# An antibody Fv against a FeoA-like protein

The starting design was an antibody Fv modelled against a ferrous iron transporter FeoA-like domain-containing protein from Chromatiaceae. All structures and binding effects came from computation rather than measurement.

Target: MDQRVSNPVQLTELPAGTAAMVSQIAGGRELRRKLRGLGIRLGSRIRIEHRRGSGLVVSSGSVRVALGGGIVDKLLVTPVEPDPPEQH

Starting design: VH: EVKLEESGGGLVQPGGSMKLSCVASRFDIEFNWMNWVRQSPEKGLEWVAQIATAVHNYATHYAESVKGRFTISRDDSKSSVYLQMNNLRAEDTGIYYCTGFQFENWGQGTLVTVSA VL: DIVMTQAAPSVPVTPGESVSISCRSSKSLEYSPNSNKLYWFLQRPGQSPQLLIYRASNRHSGVPDRFSGSGSGTAFTLRISRVEAEDVGVYYCMQDLQIPITFGAGTKLELK

A model of the two together, with the target as the first chain:
Amino acid sequence: MDQRVSNPVQLTELPAGTAAMVSQIAGGRELRRKLRGLGIRLGSRIRIEHRRGSGLVVSSGSVRVALGGGIVDKLLVTPVEPDPPEQH
Amino acid sequence: EVKLEESGGGLVQPGGSMKLSCVASRFDIEFNWMNWVRQSPEKGLEWVAQIATAVHNYATHYAESVKGRFTISRDDSKSSVYLQMNNLRAEDTGIYYCTGFQFENWGQGTLVTVSA
Amino acid sequence: DIVMTQAAPSVPVTPGESVSISCRSSKSLEYSPNSNKLYWFLQRPGQSPQLLIYRASNRHSGVPDRFSGSGSGTAFTLRISRVEAEDVGVYYCMQDLQIPITFGAGTKLELK
């Protein structure tokens, strides 16, 4: 039977176009405050738009956010179903 | 400066029970999956259990060797993780470490000895 | 279960030498292109394990650059250049691709 792997992965391990839910934030309070100001917290749904250097550009809701390499290593995510509501 | 501190180990007879605690300081467990890992001379390092964050409804996973006997739990308001160990066996003897999911931070460990 | 094998139980070394420690897995650890779920730890005598390398080749914060990881799939290597006395201890590999998370038996680095 299948072996279920349910561990979160680092955001940078996922290909562009992948939607994911933030499952763990491995940084401290300052990182979490910064992420909250960008609209990202535990349970947030984000989509990887493209890579940029050691970082990523993601979308969270209707906004696009650039995340530096030190930040992306601290976001652990689980992939989600790629079928979000079509909202414009 | 992160500190994880395990406690609750000791000597116990086979069939007995014991509860381990792990208290975190300067490490916000609310945002992290947490693990117990044990170490013995016979089996080396062995992952025991993990517990997810609230967004995953605190889902748990166990090594097959402890499933049904051990229960991992957490109290985020006390920055604490627990391991309830029941029906202990000699092969459960070892040093028990508390760690985060990325295994960046380990406590000092607490020794559990199961011996008649 | 994924079995992690470190074939060498010990590796003798002279300070200043470079050494390599091998780890093999019974199943590919590739999660996605360029991401292998392989980790290296050092446990010094009397201490808890400490993380050295995550995802096969990334040094954890504060780890000297004389430590480097390489490999993919089922075969991985930790290289330590210019070994120092403080590098003595047991090196473990670990996978977190799937539950149960599993460790190698360890490779002890010993000074000659």

Residues were numbered sequentially along each chain. The heavy chain covered the target strand from Met21 to Ile25, together with Arg32, Leu42 and Leu76. The light chain met the target segment from Asn7 to Leu14, converging on Glu13.

## 1. Heavy-chain Val55 and light-chain Arg55

The changes were heavy-chain valine 55 to phenylalanine and light-chain arginine 55 to tyrosine. Valine had rested against target Met21, Leu42 and Gly43, while arginine hydrogen-bonded to target Gln10 and touched Glu13. The variant was predicted to bind far worse than the starting design, which remained the current lead. No reliable complex emerged, so crowding by the rings was only a possible explanation.

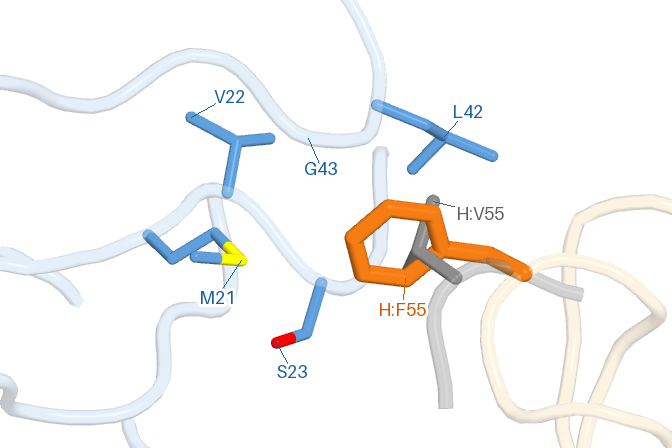
Heavy-chain valine 55 (gray) to phenylalanine (orange), with target residues including Met21, Leu42 and Gly43 (blue). Throughout, dashed lines are the polar contacts of just the one model drawn; the description keeps to bonds found in a majority of the models.

## 2. Heavy-chain Asn32 and light-chain Ser35

Heavy-chain asparagine 32 to aspartate accompanied light-chain serine 35 to glutamate. The original residues had hydrogen-bonded to target Gln24 and Glu13, respectively. Predicted affinity fell sharply. The variant could not be placed confidently, although repulsion between the new glutamate and target Glu13 was plausible.

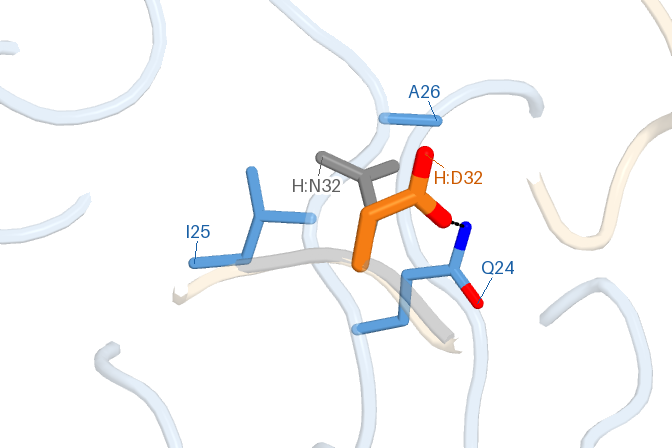
Heavy-chain asparagine 32 to aspartate, with target Gln24, Ile25 and Ala26.

## 3. Heavy-chain Trp33 and light-chain Ser32

This variant combined heavy-chain tryptophan 33 to phenylalanine with light-chain serine 32 to threonine. Tryptophan had touched target Pro8 and hydrogen-bonded through its backbone to Gln24; serine had bonded to the target Glu13 backbone. Computed affinity came out ahead, making this the current lead.

Those contacts persisted, and the smaller ring also lay against target Gln24. Heavy-chain Gln50 gained a hydrogen bond to target Asn7, while heavy-chain Asn32 lost its bond to target Gln24. Reduced bulk may have improved the fit, but neither change was tested alone.

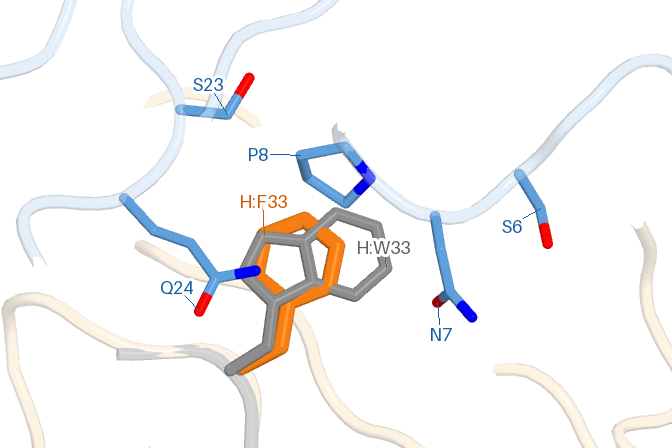
Heavy-chain tryptophan 33 to phenylalanine, with target Asn7, Pro8 and Gln24.

## 4. Heavy-chain Asp28 and light-chain Asp96

Heavy-chain aspartate 28 to valine was paired with light-chain aspartate 96 to alanine. The former had made a salt bridge with target Arg32; the latter only grazed target Asn7. The pair likely made a looser binder than the current lead. Both replacements scarcely reached those partners, and the lost charge pairing probably contributed.

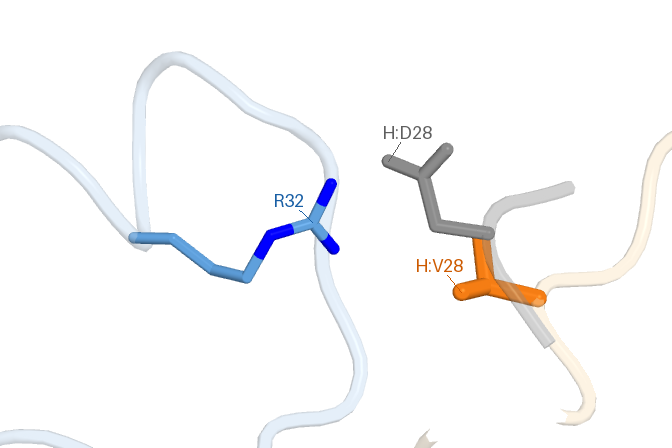
Heavy-chain aspartate 28 to valine, with target Arg32.

## 5. Heavy-chain His56 and light-chain Tyr54

The changes were heavy-chain histidine 56 to serine and light-chain tyrosine 54 to tryptophan. Histidine had touched target Met21 and hydrogen-bonded to Ser23; tyrosine had leaned on target Gln10. Predicted binding was about the same, and the current lead was kept. Serine made only glancing contact, while tryptophan still met target Gln10, suggesting that the histidine contacts were dispensable.

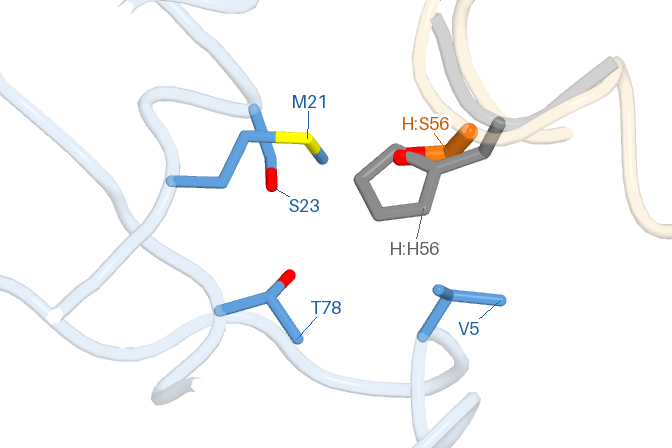
Heavy-chain histidine 56 to serine, with target Met21 and Ser23.

## 6. Heavy-chain Asn32 and light-chain Ile101

Heavy-chain asparagine 32 to leucine accompanied light-chain isoleucine 101 to aspartate. Asparagine had only brushed target Gln24 to Ala26, as isoleucine had target Asn7. Predicted affinity rose, and both changes were carried forward.

Leucine settled against target Ala26, and aspartate hydrogen-bonded to target Asn7. Each apparently suited its neighbor, placing hydrocarbon beside a methyl group and a hydrogen-bond acceptor beside an amide.

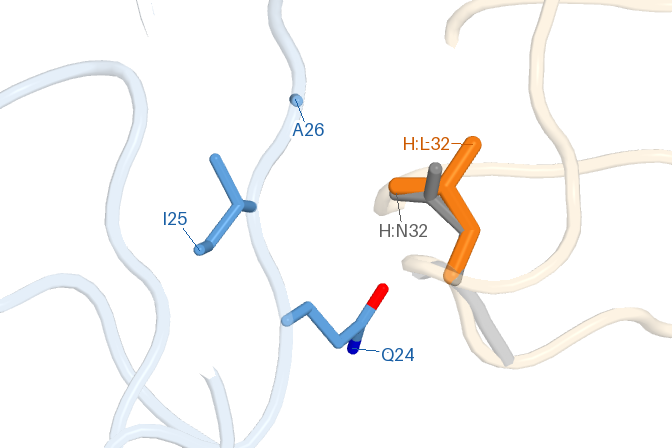
Heavy-chain asparagine 32 to leucine, with target Gln24, Ile25 and Ala26.

## 7. Heavy-chain Leu32, light-chain Arg55 and Asp101

Heavy-chain leucine 32 to asparagine joined light-chain arginine 55 to lysine and aspartate 101 to tyrosine. Leucine had covered target Ala26; arginine and aspartate had hydrogen-bonded to target Gln10 and Asn7, respectively. Computed affinity came out behind the current lead.

Lysine and tyrosine preserved those bonds, but asparagine hardly reached target Ala26, and heavy-chain Gln50 lost its bond to target Asn7. Either loss could have mattered.

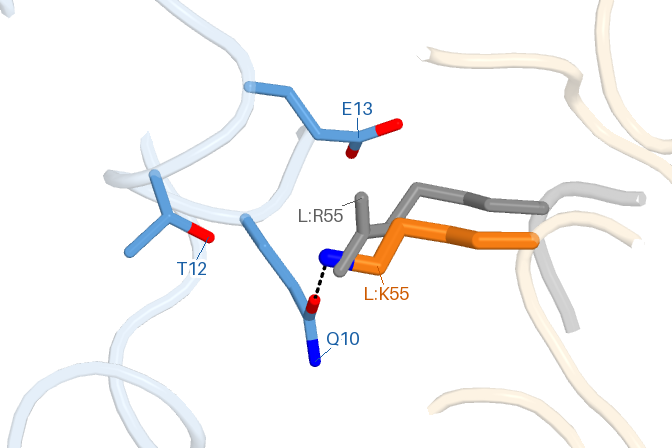
Light-chain arginine 55 to lysine, with target Gln10, Thr12 and Glu13.

## 8. Light-chain Tyr31 and Gln98

The light-chain changes were tyrosine 31 to glutamate and glutamine 98 to tyrosine. Tyr31 had lain across target Val9, Glu13 and Leu14, whereas Gln98 skimmed target Gln3. The pair likely made a far looser binder. No dependable structure resulted, but exchanging an aromatic surface for negative charge beside target Glu13 was a plausible cause.

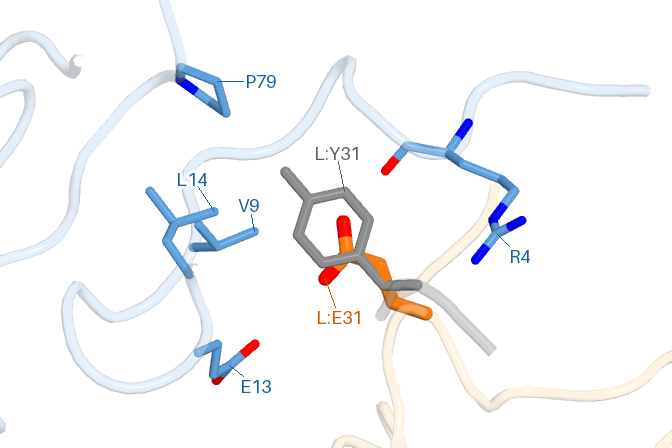
Light-chain tyrosine 31 to glutamate, with target Val9, Glu13 and Leu14.

## 9. Heavy-chain Leu32 and His56

The heavy-chain changes were leucine 32 to asparagine and histidine 56 to phenylalanine. Leucine had contacted target Ala26, and histidine target Met21 and Ser23. The variant was predicted to bind worse. Phenylalanine additionally reached target Val5 but could not hydrogen-bond to Ser23. Asparagine again gave up close contact with target Ala26, possibly a cost shared with variant 7.

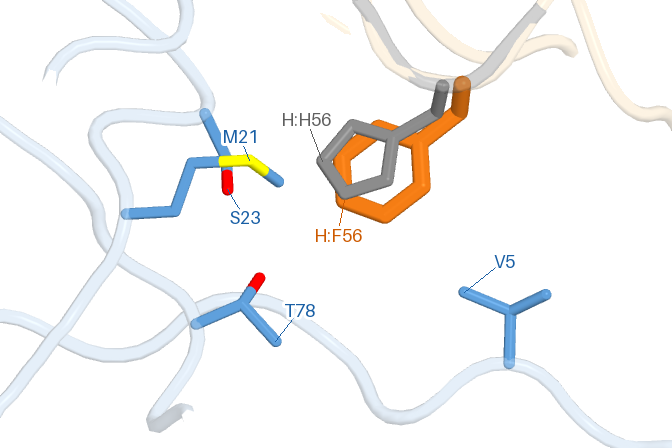
Heavy-chain histidine 56 to phenylalanine, with target Val5, Met21 and Ser23.

## 10. Heavy-chain Phe31 and light-chain Thr32

Heavy-chain phenylalanine 31 to leucine accompanied light-chain threonine 32 to arginine. Phenylalanine had nestled among target Ile25, Arg32 and Leu42; threonine had hydrogen-bonded to the target Glu13 backbone. Predicted affinity fell.

Leucine kept the ring's partners, but arginine traded the hydrogen bond for contact with target Pro15, and heavy-chain Gln50 released target Asn7. These polar losses may have outweighed a new salt bridge between heavy-chain Glu30 and target Arg32.

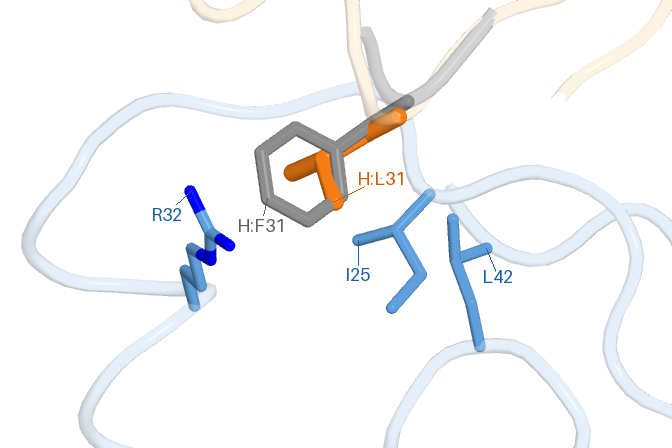
Heavy-chain phenylalanine 31 to leucine, with target Ile25, Arg32 and Leu42.

## 11. Heavy-chain Phe31 and light-chain Ser35

Heavy-chain phenylalanine 31 to serine was paired with light-chain serine 35 to isoleucine. The ring had contacted target Ile25, Arg32 and Leu42, while Ser35 hydrogen-bonded to target Glu13. Computed affinity came out far behind the current lead.

The new serine added a bond to the target Ile25 backbone but lost contact with Arg32. Isoleucine touched target Glu13 without hydrogen-bonding, and light-chain Tyr31 and Lys37 lost their packing there. Poorer support for that carboxylate may have contributed.

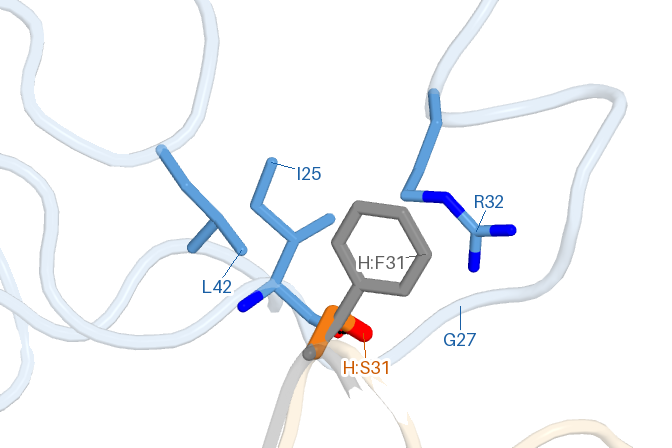
Heavy-chain phenylalanine 31 to serine, with target Ile25, Arg32 and Leu42.

## 12. Heavy-chain His56 and Gln102

The heavy-chain changes were histidine 56 to tyrosine and glutamine 102 to methionine. Histidine had met target Met21 and Ser23, and glutamine target Leu76. The pair likely made a much looser binder.

Tyrosine reached target Val5 and hydrogen-bonded to Thr78 instead of Ser23, while methionine added contact with target Gln10. However, heavy-chain Gln50 and light-chain Asp101 both lost their bonds to target Asn7, suggesting an unfavorable shift of the interface.

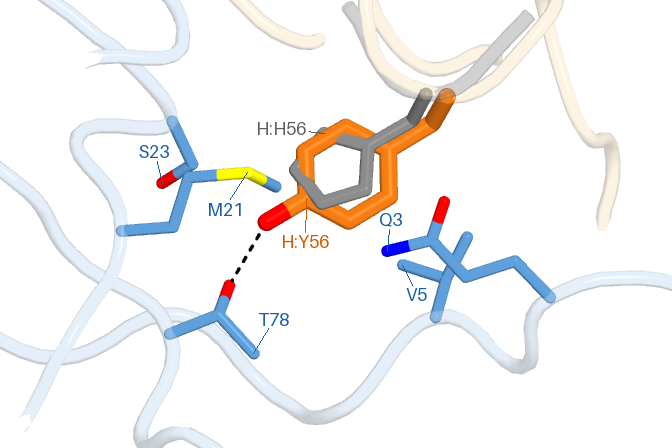
Heavy-chain histidine 56 to tyrosine, with target Val5, Met21, Ser23 and Thr78.

## 13. Heavy-chain Phe31 and Phe101, light-chain Lys37

Heavy-chain phenylalanine 31 to aspartate and phenylalanine 101 to glycine joined light-chain lysine 37 to arginine. Phe31 had touched target Ile25, Arg32 and Leu42, and Phe101 target Ala26 and Leu76; lysine had formed a salt bridge with target Glu13. The variant was predicted to bind better and became the current lead.

Aspartate kept the ring's partners and, along with heavy-chain Glu30, gained a salt bridge to target Arg32. Arginine retained the bridge to target Glu13, touched Val9 and hydrogen-bonded to the Pro8 backbone. Glycine made little contact, while light-chain Tyr54 gained a bond to target Asp73. Better polar pairing may have explained the gain, though no change was isolated.

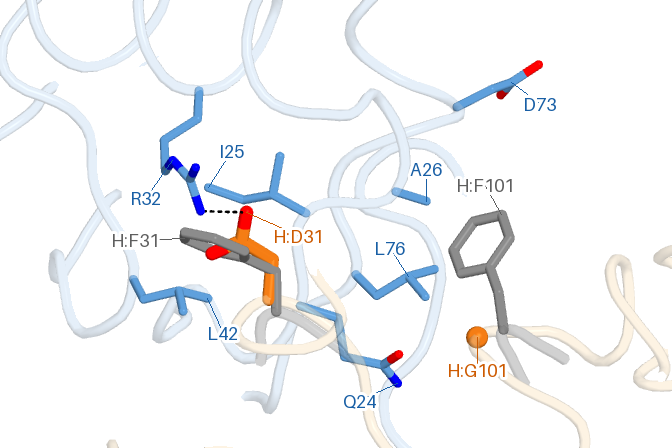
Heavy-chain phenylalanine 31 to aspartate and phenylalanine 101 to glycine, with target Ile25, Ala26, Arg32, Leu42 and Leu76.

## 14. Heavy-chain Ala54 and light-chain Asn34

Heavy-chain alanine 54 to glutamate accompanied light-chain asparagine 34 to aspartate. Neither original residue had contacted the target consistently. Predicted affinity stayed about the same, and the current lead was kept. The new carboxylates also found no lasting partners, which probably explained their tolerance.

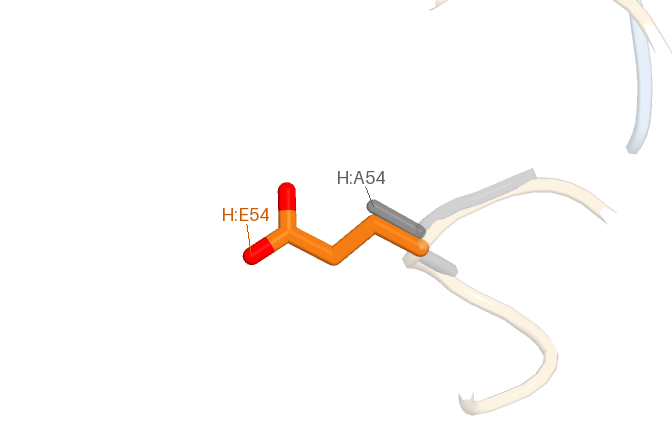
Heavy-chain alanine 54 to glutamate, with no target residue near enough to show.

## 15. Heavy-chain Asp31 and Val55, light-chain Tyr54

Heavy-chain aspartate 31 to methionine and valine 55 to serine joined light-chain tyrosine 54 to asparagine. Aspartate had paired with target Arg32, valine had touched target Leu42 and Gly43, and tyrosine had engaged target Gln10 and Asp73. Computed affinity came out roughly even, and the changes were not adopted.

Methionine kept the packing without the salt bridge, serine still touched target Leu42, and asparagine only grazed target Gln10. New heavy-chain contacts, from Thr53 to target Leu42 and His56 to target Thr78, may have compensated. Charge at heavy-chain position 31 thus appeared optional.

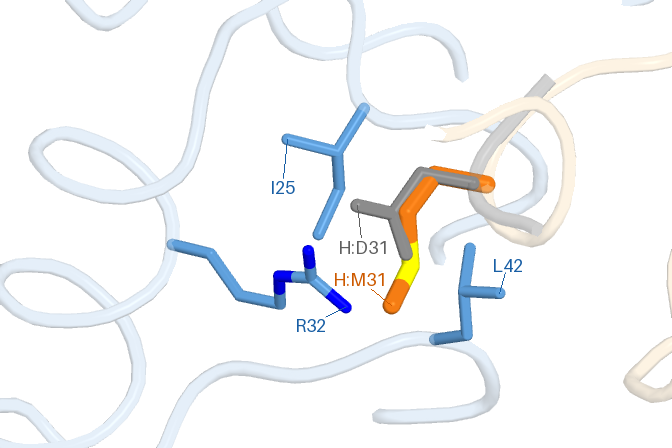
Heavy-chain aspartate 31 to methionine, with target Ile25, Arg32 and Leu42.

## The final design and what the predictions favored

Variant 13 was best overall, with predicted binding far better than the start. It carried heavy-chain Asp31, Leu32, Phe33 and Gly101, and light-chain Thr32, Arg37 and Asp101.

Final design: VH: EVKLEESGGGLVQPGGSMKLSCVASRFDIEDLFMNWVRQSPEKGLEWVAQIATAVHNYATHYAESVKGRFTISRDDSKSSVYLQMNNLRAEDTGIYYCTGGQFENWGQGTLVTVSA VL: DIVMTQAAPSVPVTPGESVSISCRSSKSLEYTPNSNRLYWFLQRPGQSPQLLIYRASNRHSGVPDRFSGSGSGTAFTLRISRVEAEDVGVYYCMQDLQIPDTFGAGTKLELK

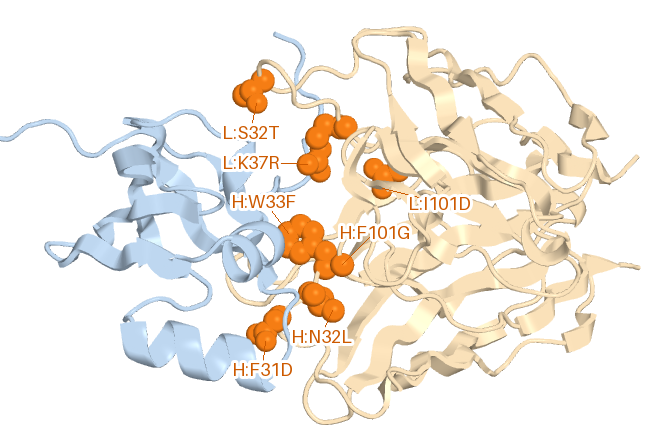
The final complex, with the target pale blue, the binder pale orange and side chains differing from the start as orange spheres.

Because changes came in groups, individual preferences remained inferences. Around target Glu13, the predictions favored a light chain with an aromatic residue at 31, small hydroxyl side chains at 32 and 35, and positive charge at 37 and 55. At target Asn7, they favored hydrogen bonds from heavy-chain Gln50 and light-chain Asp101.

In the heavy chain, they favored acidic residues near target Arg32, notably Asp28, with leucine at 32 against target Ala26 and phenylalanine at 33 against target Pro8 and Gln24. Heavy-chain position 31 accepted varied side chains that reached target Ile25, Arg32 and Leu42, and position 101 needed no ring.

The predictions disfavored variants that put acids at light-chain 31 or 35, removed the hydroxyl at light-chain 35, placed larger rings at heavy-chain 55 or 56, or broke the hydrogen bonds to target Asn7.